Q: What chemical problem does a binder face at this site on a bacterial XRE family transcriptional regulator?

A: Leucines and a tryptophan form an oily patch bordered by charged side chains. A binder must cover it without stranding polar groups away from water. All structures and outcomes here are computed, and none has been checked by experiment.

Q: The target sequence is: MTIDLHQWSEITPEGYLLLRKLLGSQGEVANLLGLTTATICLRERGKIQIKREAWLAIVALCREMLDEPNGGPEADQG

The starting design, an 89-residue minibinder, is: QESDIALIFRLIKRLFSGNKKKMRKFLKKIRKKVRKYGPDAAALFDEIVGEKFPDLDLDPPPPDDDDDDDDDFVDAFLNFFLRWFRRRR

This is the structural model for those sequences.
């Protein structure tokens, strides 16, 4: 099980915040991950530990978002 | 290694797709902070942005500049970018 975000082998609250911001609001990400908004907020503020499984889950969500064919041939929709 | 940076820029492109004004504003804030860090990092950032967003102009646009952006988002990306940059050196 290899994660392509290689420079993020170090799990940090700042990295979690970045990925969460890229995915959407705290509430949207919490809903997608099956968590509470409070859990997301506490993780990215460094108030609770981000275990490896939590990190892998948000990374997997990021990859899932990129599998949608949004930027392909419709880049110019004027 | 470069795939990680490319992944993050793809996510940015997706996040702001349809709001080029917000994308420009976000990337301008990053560029400003990267330029303060050093010229090598700034050159690399500009190269990547030019490659990934070739039709995006980061020069100051006309007005209507809403203040008080998501600074922790900007800082989080900056930390990621600089960390990636330092590992390459």
């Amino acid at each position: 099980m290899t994660i392509d975000l290689h420079q993020w082998s170090e799990i940090t609250p700042e990295g979690y915040l970045l990925l969460r911001k890229l995915l959407g609001s705290q509430g949207e990400v919490a809903n997608l991950l099956g968590l509470t908004t409070a859990t997301i907020c506490l993780r990215e503020r460094g108030k609770i530990q981000i275990k490896r499984e939590a990190w892998l889950a948000i990374v997997a969500l990021c990859r899932e978002m990129l599998d949608e064919p949004n930027g392909g041939p419709e880049a110019d929709q004027g | 290694q470069e795939s990680d940076i490319a992944l993050i820029f793809r996510l940015i492109k997706r996040l702001f797709s349809g709001n080029k004004k917000k994308m420009r504003k976000f990337l301008k804030k990053i560029r400003k902070k990267v330029r303060k860090y050093g010229p090598d990092a700034a050159a690399l950032f500009d190269e990547i942005v030019g490659e990934k967003f070739p039709d995006l102009d980061l020069d100051p646009p006309p007005p209507d500049d809403d203040d008080d952006d998501d600074d922790d988002f900007v800082d989080a990306f900056l930390n990621f970018f600089l960390r990636w940059f330092r590992r390459r050196r």

It is the first incumbent, the best design so far, which each mutant builds on and is compared with. Take D4H/R87H. In helix 1, binder D4 touches target L5; in helix 4, R87 hydrogen-bonds to the backbone of target Q7.

A: The pair is predicted to diminish binding. H4 meets target W8 and V59, while H87 only grazes target E10. The shorter histidine may be unable to reach arginine's backbone partner.

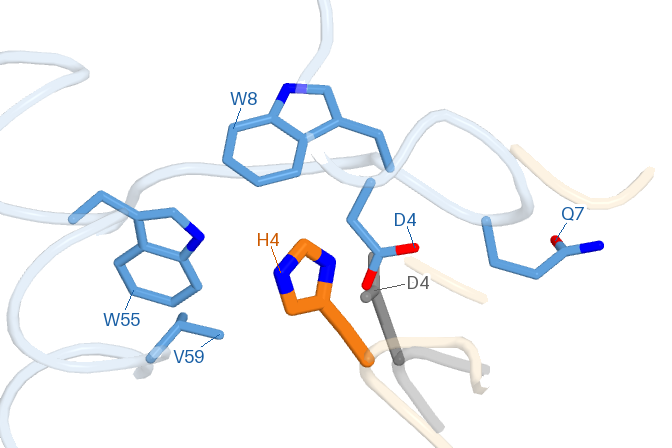
D4H near target W8 and V59, with the old binder laid onto the new pose, the old side chain gray, the new one orange and target residues blue. Each close-up shows one of several predicted models, with close polar atoms joined by dashes; the text counts only contacts that most of the models share.

Q: From the starting design again, what about I5N/L11F? Binder I5 has no steady contact, and L11 sits against target L22, C62 and L66.

A: That is a large predicted loss, with no reliable placement of the binder. Asparagine may weaken helix 1, or the ring may crowd the interface; the two cannot be separated.

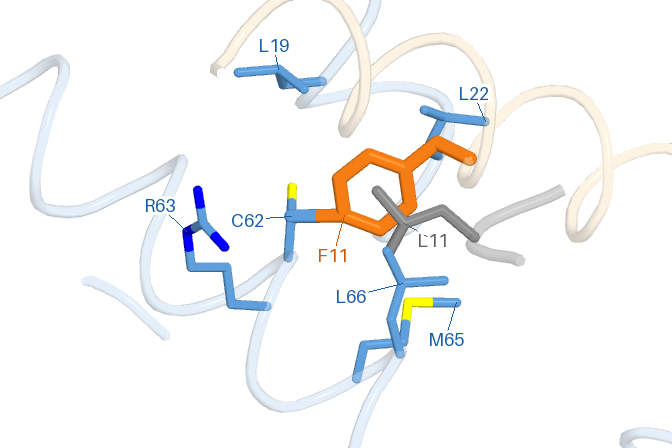
L11F with target L22, C62 and L66.

Q: And L7F/I8V? In helix 1, L7 touches target L5 and L66, and I8 touches target W8 and L22.

A: Predicted binding is essentially unchanged, so neither is kept. F7 adds target C62 and R63, while V8 touches only target L18. A broader ring may offset a smaller neighbour.

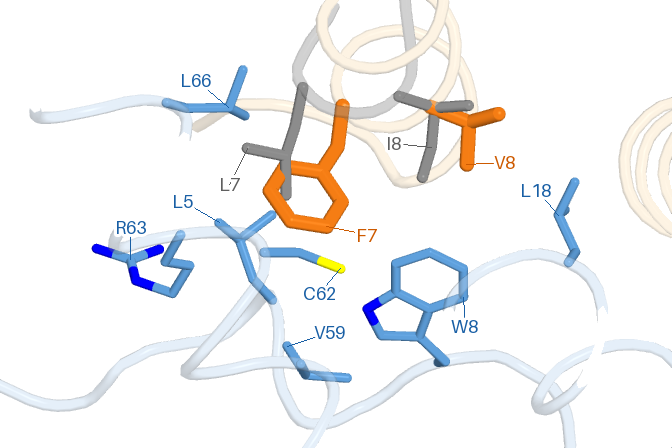
L7F/I8V with target L5, L18, C62, R63 and L66.

Q: R14W/F73V changes both helices. Binder R14 lies against target M65 and N70, and F73 covers target L18, K21 and L22.

A: It is predicted to destabilize the complex, and the binding geometry becomes uncertain. Valine probably covers less of the leucine patch, and tryptophan lacks arginine's charge and flexibility.

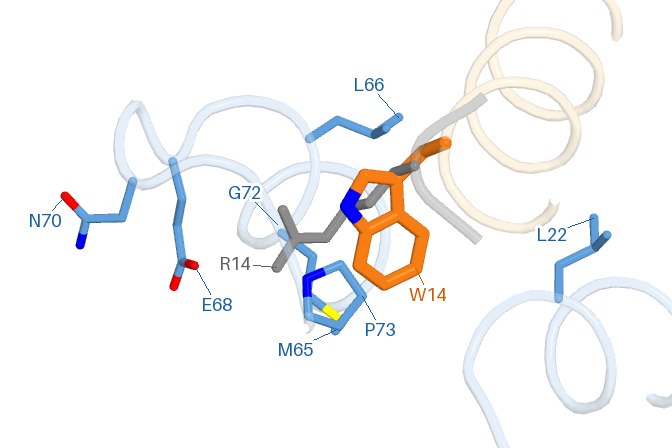
R14W with target M65 and N70.

Q: What of R10N/A76L? Binder R10 touches target L66 and hydrogen-bonds to its backbone; A76 rests on target L18.

A: The prediction is about level, and the incumbent stays. L76 reaches target E14, L17, L18 and K21, but N10 loses the hydrogen bond, and binder D70 loses its salt bridge to target K21. These changes may cancel.

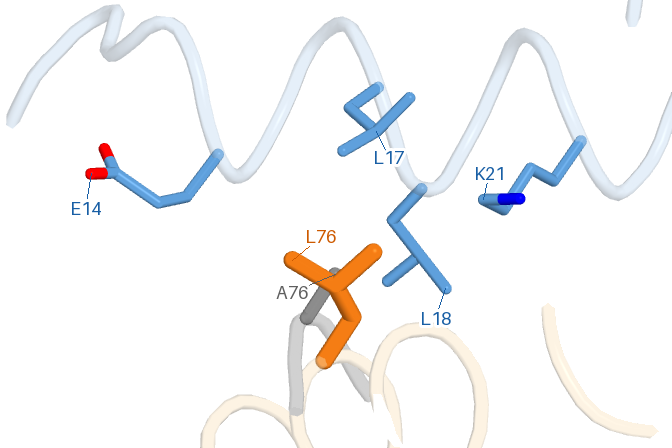
A76L with target E14, L17, L18 and K21.

Q: Consider L11P/A76S, which replaces the leucine against target L22, C62 and L66 and the alanine on target L18.

A: The substitutions are predicted to diminish binding sharply, leaving no dependable pose. Proline within a helix breaks backbone hydrogen bonding, and serine brings a hydroxyl to an oily surface. Either could contribute.

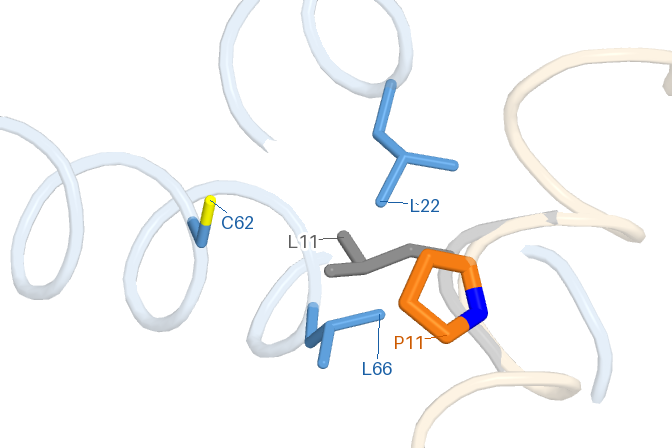
L11P laid onto the earlier design's pose, with target L22, C62 and L66.

Q: In Q1F/R14L, binder Q1 is a terminal loop residue without a steady partner, and R14 touches target M65 and N70. What happens?

A: A large predicted loss results, with no trustworthy contacts to explain it. Both positions become hydrophobic, which may suit their probably exposed surroundings poorly.

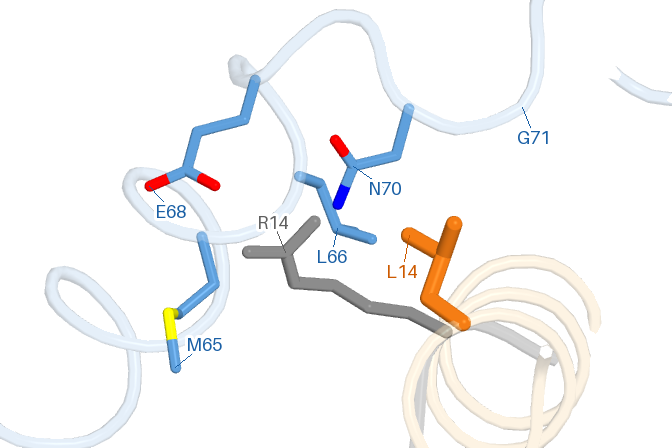
R14L laid onto the earlier design's pose, with target M65 and N70.

Q: How does D4H/F80Y fare? Binder D4 touches target L5, and F80, in helix 4, lies on target W8 and L18.

A: The pair is predicted to destabilize the complex, and no clear pose emerges. Tyrosine's hydroxyl might be buried without a partner, though D4H also appears in an earlier predicted loss.

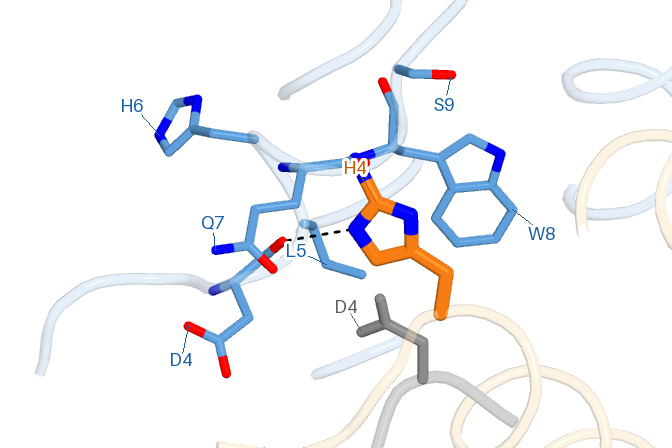
D4H with target L5, Q7 and W8.

Q: L11F/L15Y puts two rings on helix 1. Binder L11 touches target L22, C62 and L66, and L15 shares that L22.

A: This is a predicted loss. F11 keeps all three partners and Y15 adds target K21, while binder I8 leaves target L22 for L18. Phenylalanine can thus fit at 11 in the model, but the added bulk may disturb neighbouring packing.

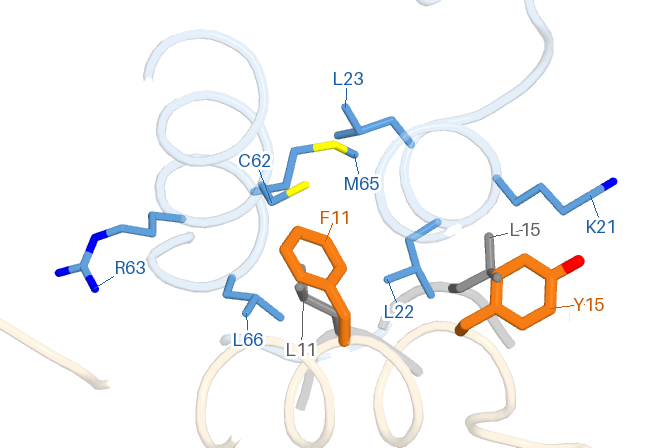
L11F/L15Y with target K21, L22, C62 and L66.

Q: What about L11R/R14F, at the leucine facing target L22, C62 and L66 and the arginine beside target M65 and N70?

A: The mutant is predicted to diminish binding, and its placement is unresolved. Plausibly the chemistry is reversed, with charge facing the oily patch and a ring at the polar rim.

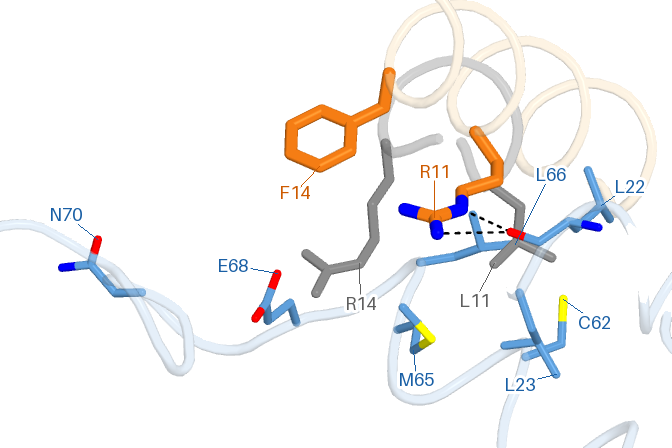
L11R/R14F with target L22, C62, M65, L66 and N70.

Q: And F73Q/F80Y? Both binder rings touch target L18, with F73 also on target K21 and L22, and F80 on target W8.

A: Again there is a predicted loss without a convincing pose. Each substitution adds a polar group, which is probably costly to bury against leucine.

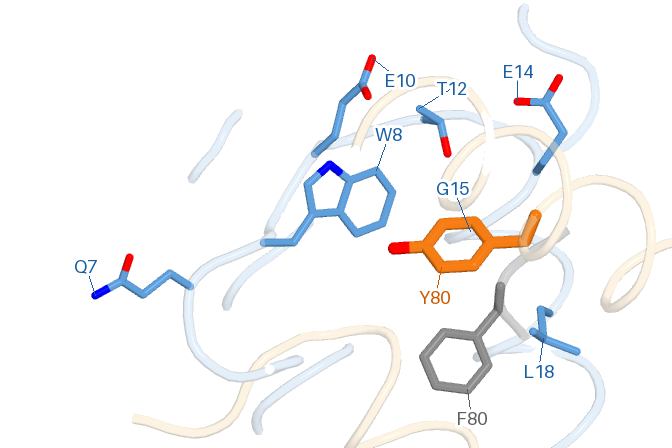
F80Y with target W8 and L18.

Q: R14K/A76K places lysines where the binder meets target M65 and N70, and target L18, respectively. What follows?

A: It is predicted to destabilize the complex severely, with no credible arrangement. K76 would put charge near target L18 and the like-charged K21. K14 keeps its charge but offers fewer hydrogen-bond donors than arginine.

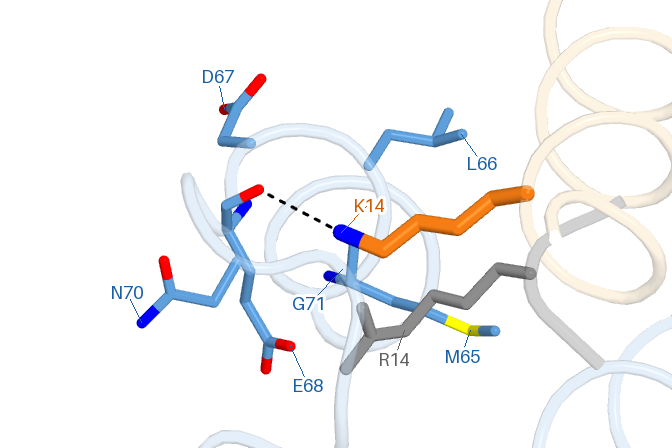
R14K with target M65, E68 and N70.

Q: Take L7F/L15K. Binder L7 touches target L5 and L66, and L15 touches target L22.

A: This is predicted to boost binding greatly and becomes the incumbent. F7 lies on target C62 and L66. K15 keeps target L22 and hydrogen-bonds to the backbone of target K21, so lysine seems to supply both a greasy stem and a polar tip. L7F makes little difference alongside I8V, so neither substitution earns sole credit.

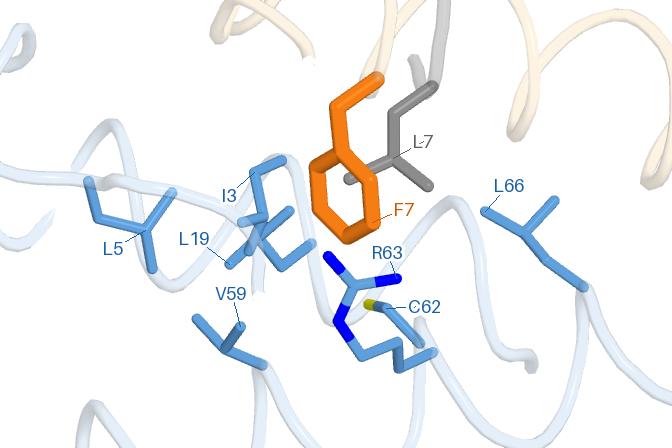
L7F with target V59, C62, R63 and L66.

Q: On that incumbent, what does F7I/R14E do? Binder F7 touches target C62 and L66; R14 now touches target M65 and L66 and hydrogen-bonds to the M65 backbone.

A: The result is a predicted loss. I7 touches only target I3, and E14 stays against target M65 without the hydrogen bond. Isoleucine seems to cover less, while glutamate cannot donate that bond and may repel target E68.

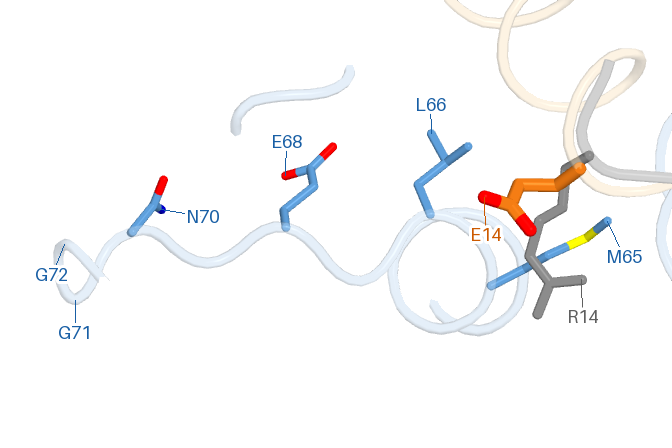
R14E with target M65, L66 and E68.

Q: And Q1S/D4P? Binder Q1 only brushes target D4. The binder's own D4 now touches target L5, Q7 and W8, hydrogen-bonding to the latter two.

A: The pair is predicted to stabilize the complex and joins the incumbent. P4 rests on target Q7 and W8, and S1 on target T2 and D4. Binder E2 gains backbone-to-backbone hydrogen bonds with those same T2 and D4. Proline often suits a helix's start and may help position the tail, though serine could matter too.

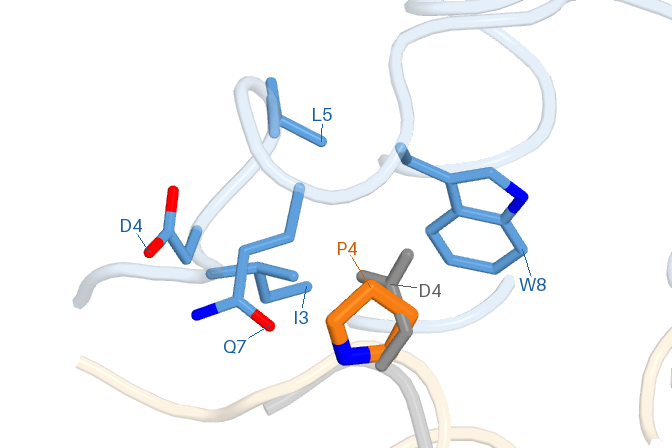
D4P with target D4, Q7 and W8.

Q: What about F7G/I12L? Binder F7 now spans target I3, W8, V59, C62, R63 and L66, while I12 grazes target L22.

A: It is predicted to diminish binding. L12 settles on target L22, but G7 hardly reaches target L66, and binder E2 loses its backbone bonds. Glycine probably leaves a cavity and loosens the helix.

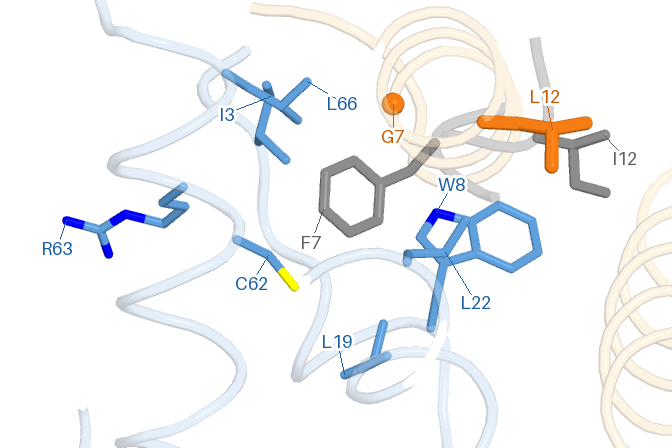
F7G/I12L with target W8, L22, C62 and L66.

Q: Which design is best overall?

A: The one carrying Q1S/D4P/L7F/L15K, a large predicted gain over the start, with a confidently modelled interface: SESPIAFIFRLIKRKFSGNKKKMRKFLKKIRKKVRKYGPDAAALFDEIVGEKFPDLDLDPPPPDDDDDDDDDFVDAFLNFFLRWFRRRR

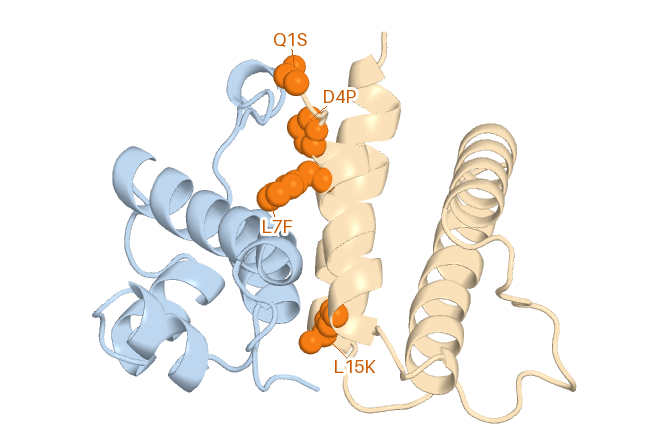
The final complex, with the target pale blue, the binder pale orange and side chains that differ from the start as orange spheres.

Q: What does this target want from a binder?

A: The predictions favor a hydrophobic centre, though paired substitutions make each position's role an inference. On helix 1, binder F7, I8 and L11 cover target W8, L22, C62 and L66. On helix 4, F73, A76, F77 and F80 surround target L18.

At the rim, they favor long, charged side chains. Binder R14 bonds to the target M65 backbone and pairs with target E68, and K15 reaches the target K21 backbone. Binder D70 and D72 form salt bridges with target K21, as R83 does with target E10. At the N-terminus, S1 and P4 accompany backbone pairing with the target.

They argue against shrinking binder F7 or F73, adding polar groups at 11, 73, 76 or 80, and placing proline mid-helix. Every mutant that replaces R14 is also a predicted loss.